The target was an HMA (heavy-metal-associated) domain from a protein of the bacterial phylum Pseudomonadota. Its binding site covered a helix, the neighbouring strand and the loops around them. The binder was an antibody Fv, and every statement here about its structure or binding came from computation, not experiment.

Target sequence: MPTTTLVITGMQSDDCLRTVMNAIQDLPCIGYVDVSMTTGEATIEHTPMVSEGDIRAAIEGAGFPTK

Starting design: VH: QVQLVQSGAEVKKPGSSVKVSCKASGGSVSDEEIGWVRQAPGQGLEWVGSVFPFFDLINYARKFQGRVTITADKSSNIAYMELTSLRFEDTAVYYCARQKMFRVPDRGGGPSQFLNVWGQGTTVTVSS VL: QSALTQPPSASGSPGQSVTISCTGTYNDVGDYDTVSWYQQHAGKVPKLMIFEVSLRSSGVPDRFSGSKSGNTASLTVSGLQAEDEADYYCSSTDTDTERIVFGGGTKLTVL

The predicted pose of the binder on its target:
Amino acid sequence: MPTTTLVITGMQSDDCLRTVMNAIQDLPCIGYVDVSMTTGEATIEHTPMVSEGDIRAAIEGAGFPTK
Amino acid sequence: QVQLVQSGAEVKKPGSSVKVSCKASGGSVSDEEIGWVRQAPGQGLEWVGSVFPFFDLINYARKFQGRVTITADKSSNIAYMELTSLRFEDTAVYYCARQKMFRVPDRGGGPSQFLNVWGQGTTVTVSS
Amino acid sequence: QSALTQPPSASGSPGQSVTISCTGTYNDVGDYDTVSWYQQHAGKVPKLMIFEVSLRSSGVPDRFSGSKSGNTASLTVSGLQAEDEADYYCSSTDTDTERIVFGGGTKLTVL
Repeated sequence: MPTTTLVITGMQSDDCLRTVMNAIQDLPCIGYVDVSMTTGEATIEHTPMVSEGDIRAAIEGAGFPTK
Repeated sequence: QVQLVQSGAEVKKPGSSVKVSCKASGGSVSDEEIGWVRQAPGQGLEWVGSVFPFFDLINYARKFQGRVTITADKSSNIAYMELTSLRFEDTAVYYCARQKMFRVPDRGGGPSQFLNVWGQGTTVTVSS
Repeated sequence: QSALTQPPSASGSPGQSVTISCTGTYNDVGDYDTVSWYQQHAGKVPKLMIFEVSLRSSGVPDRFSGSKSGNTASLTVSGLQAEDEADYYCSSTDTDTERIVFGGGTKLTVL
């Protein structure tokens, strides 16, 4: 099962979390999404039609760097 | 963004079956989880079930197990919901919707599911 | 299985705030942990407003807010406007079975 794990930095408020989660949910081909606001760790199950690069680009495009 | 367009209204007799279609555009039905929700006239929303074809995941609400079959056809990009042994109380608008599953451990323990893109609905009337 | 109880109706005047509650009637392993809220205008399809208790969906104005305390989730609509008149549904996921359950709905009237 394709899974992307990354760390999202700069999430300091509910407004930040909302922005990140909306960016992820608007992507196609996303299954299960797990995001920790305290650690910034995200685990995203997806189909091969969307890549780690696509996921990072969506999150970074919303204003939040990823590692 | 995926868009969902549903088949037209159906009038059915009690004891028969109905198969409602939900065509995806802007994405593949195989790469999305598609949920089904119904709403009887003047009543609230009721979740029927879902399919995520890529992961071979199918779930039915307990109330509908044994009478409902939810499938998807990758080549036509259409999801289907078939309901058998129709009763008068099955009269409703049937919606398909893109279903998502998120978890934020900091806010609660378990994953939650929600429906963020909805089809226009298909009216099914069960009448003698 | 679990039911979610909402008041059948709520009302307020333009500019006021209204809170709609959503309470679980089933309390065991598998109780809902998170809540989503949907808006449905008469004759229209439902629209996701809030997911994960308090996170607004894209394009939803910030006068819509969500919260949870114990087994009760709340949707608060501040600065009421005429277009807020609609039916509002909460939903949750049964964590044991991964099935979605909806509340009975609340008809919000703007006076």

Residues are numbered sequentially along each chain, without an antibody numbering scheme. H: and L: mark the binder's heavy and light chains, and unprefixed residues belong to the target. At the start, CDR-H3 ran along the strand from Tyr32 to Ser36, CDR-H1 and CDR-H2 lay near Cys29 and Thr47, and the light chain faced the helix around Asn22. Each step edited the baseline, the best design up to then.

The first step changed H:aspartate 31 to methionine and H:phenylalanine 52 to glutamate, and predicted binding was compromised. The aspartate had touched Cys29, Thr47 and Met49 and hydrogen-bonded to Thr47, whereas methionine only grazed Cys29. The phenylalanine ring had rested on Gly31 and Thr47, where the charged glutamate found no lasting contact. Either loss could have been responsible.

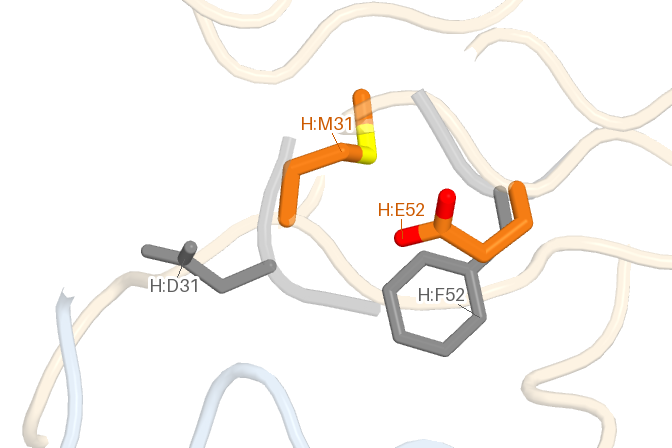
H:Asp31 to methionine and H:Phe52 to glutamate, with the old binder laid onto the new pose, old side chains gray and new ones orange; target residues, blue in the close-ups, are too distant to appear here. The close-ups each come from a single predicted structure, whose polar contacts are dashed; the discussion ignores those that don't recur across predictions.

With H:proline 105 changed to alanine and H:aspartate 106 to serine, the design was predicted to bind worse than the baseline. Alanine has the backbone NH that proline lacks, and it formed a main-chain hydrogen bond with Val35. However, the aspartate had fitted against Ser36, Met37 and Thr38, hydrogen-bonding to Met37 and Thr38, and serine kept only the bond to the Met37 backbone. That loss may have outweighed the gain.

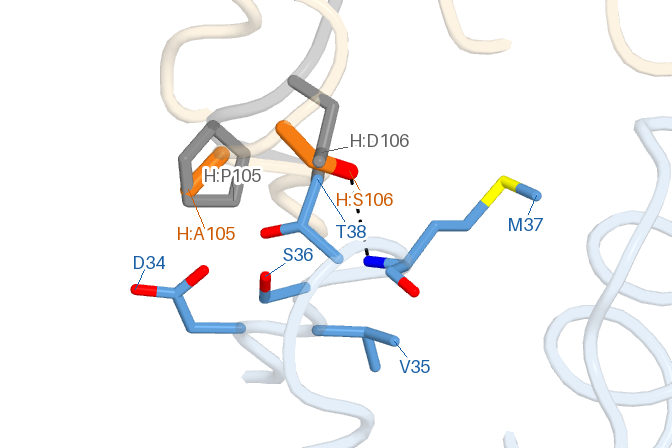
H:Pro105 to alanine and H:Asp106 to serine, beside Asp34 through Thr38.

Next came H:proline 105 to serine with H:phenylalanine 114 to isoleucine, which raised the predicted affinity. Serine gave up proline's packing on Asp34 and hydrogen-bonded to Val35 through both main chain and side chain, this time with H:Asp106 intact. Isoleucine hardly reached Gln25, on which phenylalanine had packed. Better pairing with the strand was a plausible cause, although neither edit was tested alone. Both entered the baseline.

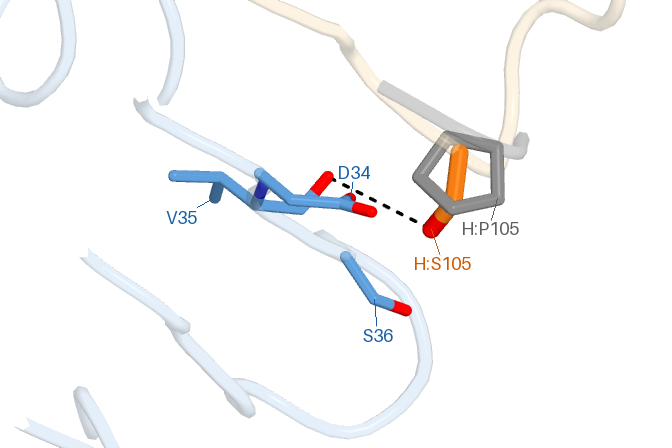
H:Pro105 to serine, beside Asp34, Val35 and Ser36.

For H:glutamate 32 to phenylalanine, modelled binding deteriorated sharply. Glutamate had packed on Pro28 and hydrogen-bonded to the Cys29 backbone. The ring could not make that bond and held no stable contact, while H:Lys100 lost its bond to Ile30. This lone edit suggested that the loop's exposed backbone needed a polar partner.

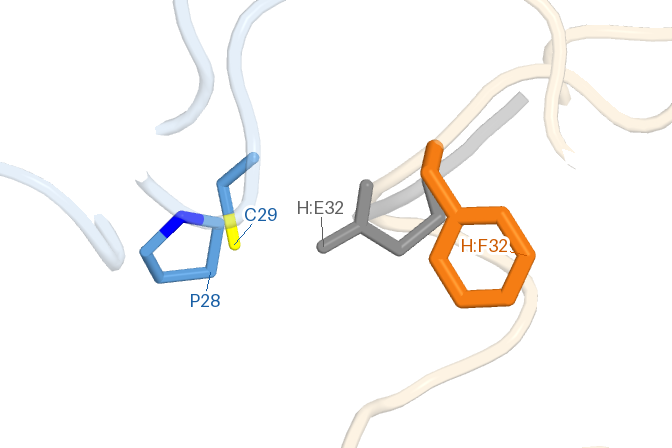
H:Glu32 to phenylalanine, near Pro28 and Cys29.

Changing H:methionine 101 to arginine left predicted binding essentially untouched. Both long side chains packed on Tyr32, and the main-chain hydrogen bond to Val33 remained. Arginine's aliphatic stem apparently stood in for methionine.

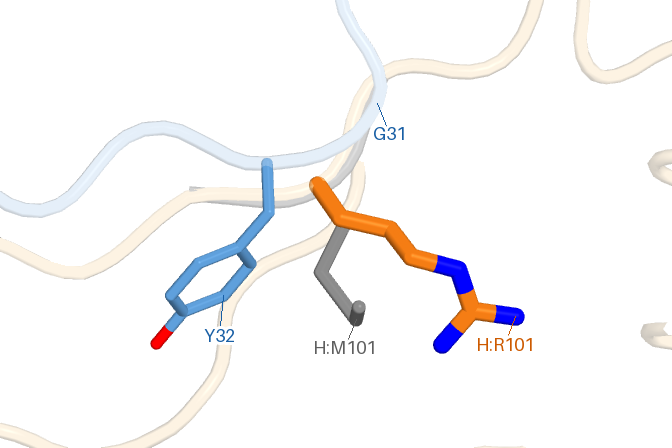
H:Met101 to arginine, beside Gly31 and Tyr32.

A design with H:aspartate 31 changed to isoleucine and H:lysine 100 to leucine was expected to bind about as well as the baseline. Isoleucine still touched Cys29 and Met49 but lost Thr47. Leucine packed on Gln25 in place of lysine's hydrogen bonds to the Leu27 and Ile30 backbone. New bonds from H:Arg98 to Leu27 and from H:Met101 to Gly31 may have compensated. The baseline was kept.

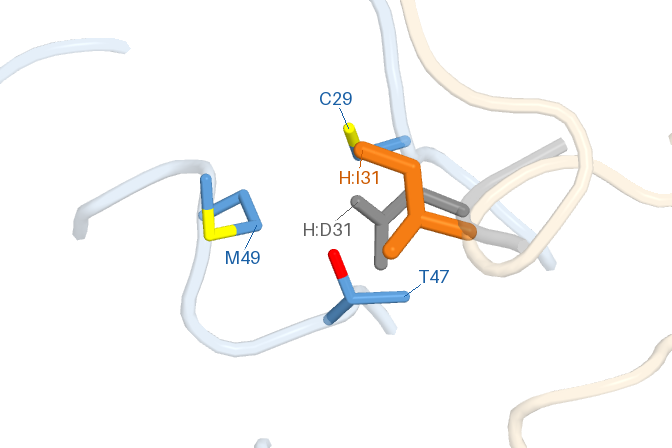
H:Asp31 to isoleucine, with Cys29, Thr47 and Met49.

The following step took H:phenylalanine 52 to leucine and H:isoleucine 114 to threonine, and computed affinity was lowered. Leucine was hydrophobic, yet it did not maintain the ring's contact with Gly31 and Thr47. Threonine, like isoleucine, only brushed Gln25, so the missing ring was the likelier cause.

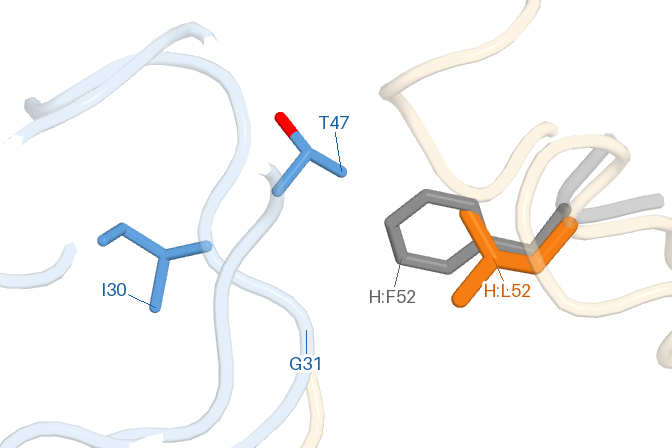
H:Phe52 to leucine, near Ile30, Gly31 and Thr47.

With H:phenylalanine 52 to glycine and H:proline 111 to tryptophan, predicted binding again deteriorated. Tryptophan kept proline's contact with Tyr32 and added Asp34, but glycine left no side chain to cover Gly31 and Thr47. The neighbours rearranged, with H:Phe54 moving from Pro48 onto Ile30 and Gly31, and H:Phe55 leaving Met1. The added bulk at H:111 seemingly could not offset a disturbed CDR-H2.

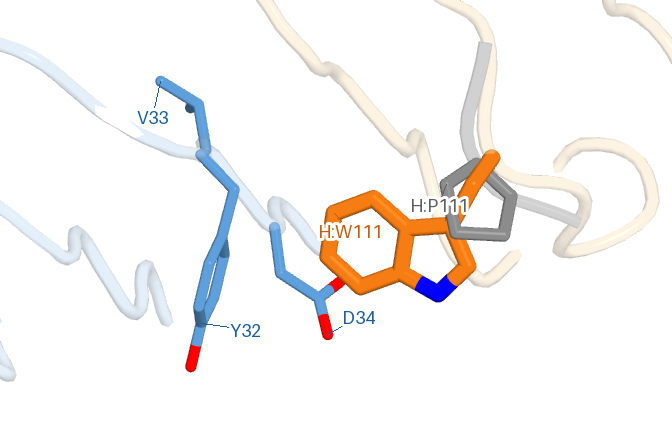
H:Pro111 to tryptophan, beside Tyr32, Val33 and Asp34.

Changing H:aspartate 31 to phenylalanine and L:serine 58 to arginine severely compromised predicted binding. Phenylalanine kept the packing on Cys29, Thr47 and Met49 but lost the hydrogen bond to Thr47. Arginine packed on Asn22 and replaced serine's hydrogen bond to Asp26 with a salt bridge. These contacts did not explain so large a drop, especially as isoleucine at H:31 had lost the same bond without net harm.

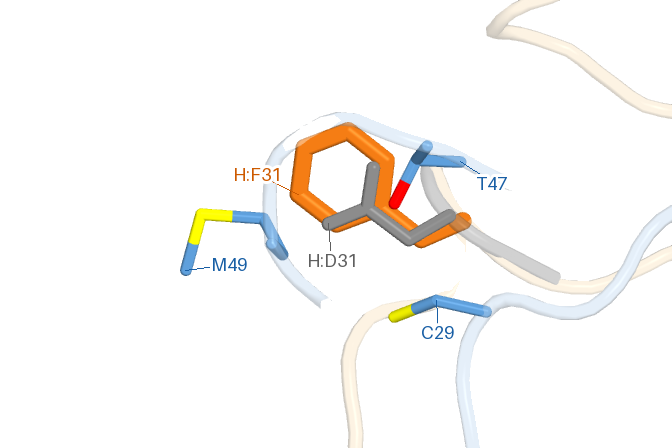
H:Asp31 to phenylalanine, with Cys29, Thr47 and Met49.

After H:arginine 103 to asparagine and L:arginine 56 to tyrosine, the design was predicted to bind much the same. Asparagine preserved the main-chain bonds to Val33 and Val35 and the packing on Tyr32, and it hydrogen-bonded to Asp34. Tyrosine gave up a salt bridge with Asp15 but packed on Arg18, removing a close approach of like charges. Gains and losses may have cancelled, and neither edit was kept.

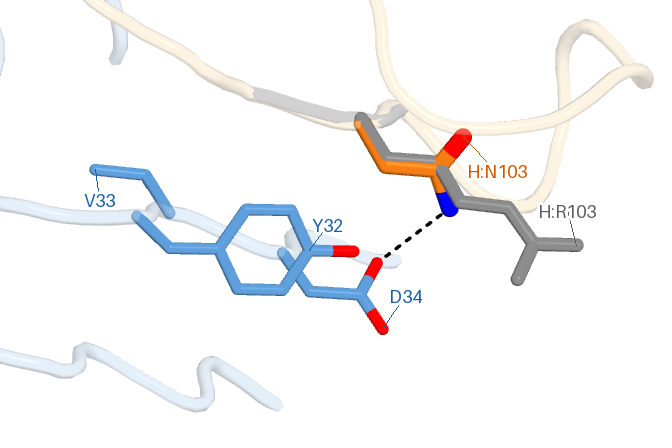
H:Arg103 to asparagine, beside Tyr32, Val33 and Asp34.

Then H:phenylalanine 52 to tryptophan and H:phenylalanine 54 to tyrosine together lowered the expected affinity. Tryptophan still covered Gly31 and Thr47, and tyrosine kept Thr47 and Pro48 but lost Pro2. The small contact changes left the cause unclear, but aromatic character at both positions was evidently not sufficient.

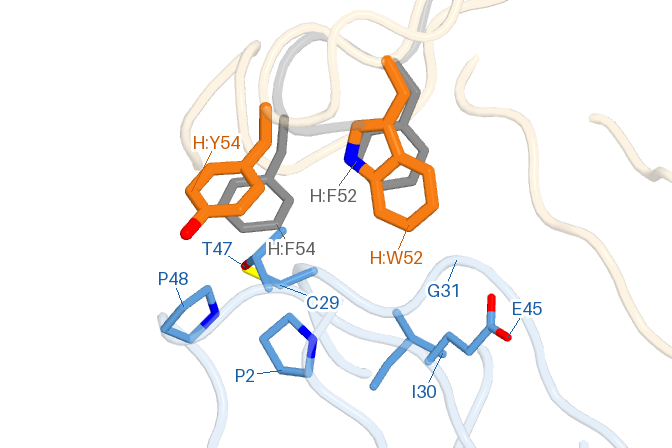
H:Phe52 to tryptophan and H:Phe54 to tyrosine, near Pro2, Gly31, Thr47 and Pro48.

For H:arginine 107 to histidine, modelled binding persisted about unchanged, and the baseline stayed. The salt bridge to Asp14 disappeared, and histidine only skimmed Leu17. The bridge apparently contributed little, as is common for ion pairs that compete with water.

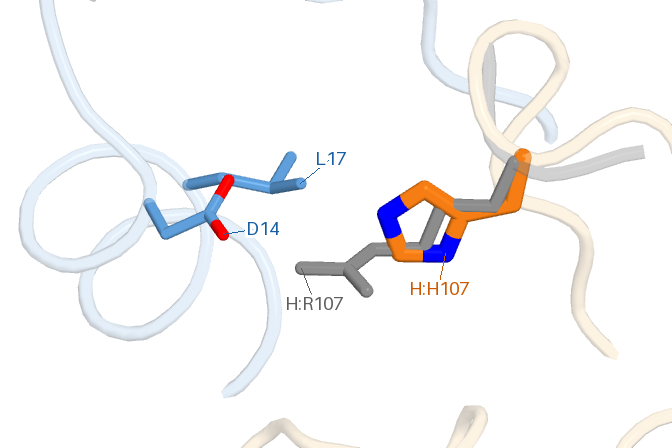
H:Arg107 to histidine, near Asp14 and Leu17.

Combining H:methionine 101 to arginine with H:phenylalanine 102 to tyrosine improved predicted binding. Arginine again kept the contacts with Tyr32 and Val33. Tyrosine stayed on Met21 but lost phenylalanine's packing on Val33. Because the arginine edit alone had been neutral on the same baseline, the gain pointed to tyrosine, by itself or in concert with arginine, though no new contact accounted for it. Both edits were carried forward.

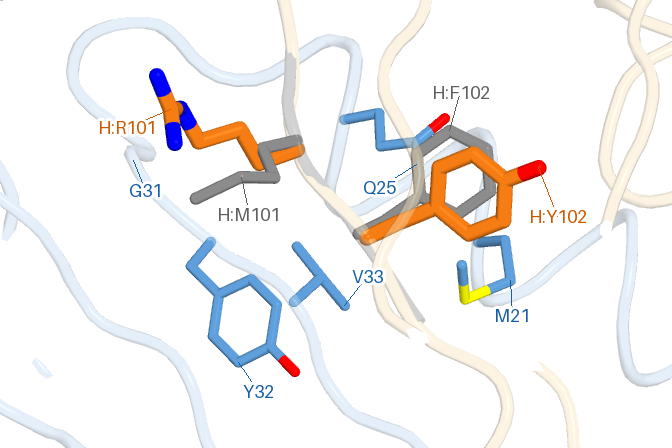
H:Met101 to arginine and H:Phe102 to tyrosine, with Met21, Gln25, Tyr32 and Val33.

With H:lysine 100 changed to arginine, the design was predicted to bind better than that new baseline. Lysine had hydrogen-bonded to the backbone of Leu27 and Ile30. Arginine kept those bonds, reached the Gln25 backbone too and packed on Ile30. Its broad guanidinium group likely suited the carbonyls exposed where the helix ended, although the earlier leucine variant suggested that a donor here was not indispensable. The edit joined the baseline.

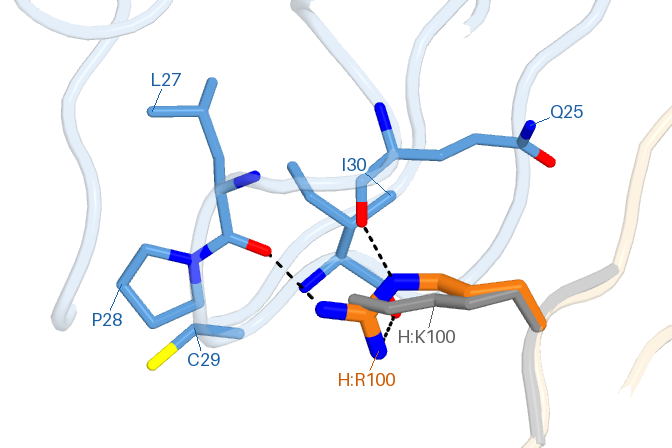
H:Lys100 to arginine, with Gln25, Leu27 and Ile30.

Next, H:aspartate 106 to isoleucine with L:serine 57 to tryptophan lowered the computed affinity greatly. Isoleucine lost the hydrogen bonds to Met37 and Thr38 and scarcely touched either. Tryptophan packed on Asn22 and Gln25, where serine had made little contact, but neighbouring L:Ser58 lost its bond to Asp26. Either edit could have done harm, and a new salt bridge from H:Arg103 to Asp34 did not make up for it.

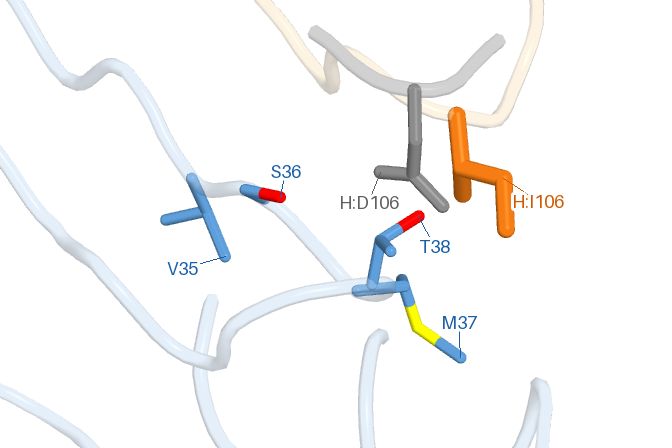
H:Asp106 to isoleucine, beside Val35 through Thr38.

For H:phenylalanine 55 to tyrosine with H:aspartate 106 to leucine, predicted binding also deteriorated steeply. Tyrosine stayed on Met1, added Gly31 and traded packing on His46 for a hydrogen bond to its backbone. Leucine touched only Thr38 and made none of aspartate's hydrogen bonds. As with serine and isoleucine, the weakened hold on this loop was the likely cost, though H:106 was never edited alone.

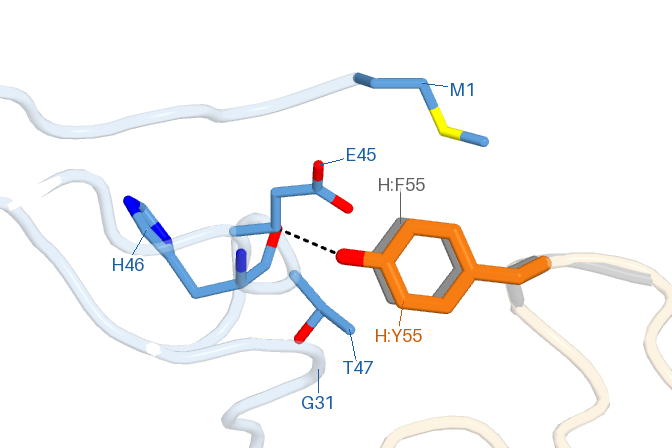
H:Phe55 to tyrosine, near Met1, Gly31 and His46.

The best design overall therefore carried H:Arg100, H:Arg101, H:Tyr102, H:Ser105 and H:Ile114, all in CDR-H3. It was predicted to bind far better than the starting design, with a confidently modelled interface.

Final design: VH: QVQLVQSGAEVKKPGSSVKVSCKASGGSVSDEEIGWVRQAPGQGLEWVGSVFPFFDLINYARKFQGRVTITADKSSNIAYMELTSLRFEDTAVYYCARQRRYRVSDRGGGPSQILNVWGQGTTVTVSS VL: QSALTQPPSASGSPGQSVTISCTGTYNDVGDYDTVSWYQQHAGKVPKLMIFEVSLRSSGVPDRFSGSKSGNTASLTVSGLQAEDEADYYCSSTDTDTERIVFGGGTKLTVL

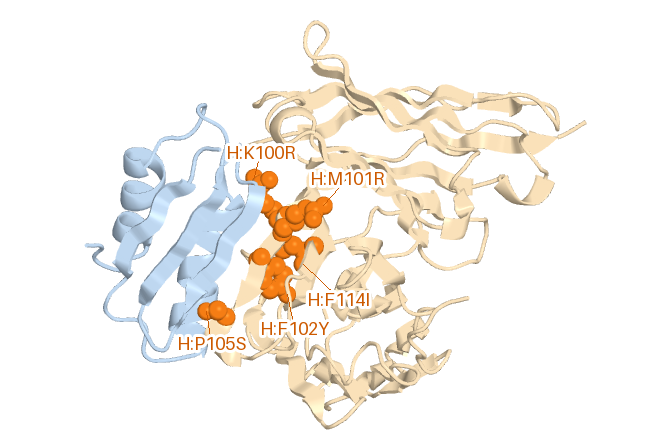
The whole final complex, with the target pale blue, the binder pale orange and the side chains that differ from the start as orange spheres.

For this target, the predictions favored a binder that satisfied exposed backbone. CDR-H3 paired with Val33 and Val35 through the main chain of H:101, H:103 and H:105, with serine preferred to proline at H:105 when accompanied by H:Ile114. Polar side chains held the loops on either side of the strand: glutamate at H:32 for Cys29, arginine at H:100 for Gln25, Leu27 and Ile30, and aspartate at H:106 for Met37 and Thr38. Packing came from phenylalanines at H:52 and H:54 around Gly31 and Thr47, a long side chain at H:101 on Tyr32, and tyrosine at H:102 on Met21.

The predictions argued against trading H:Glu32 or H:Asp106 for hydrophobic side chains and, from paired edits only, against replacing H:Phe52 or putting bulky residues at L:57 and L:58. They gave little reason to pursue salt bridges, since those to Asp14 and Asp15 could be lost without net cost, and new ones to Asp26 and Asp34 did not rescue the designs that gained them.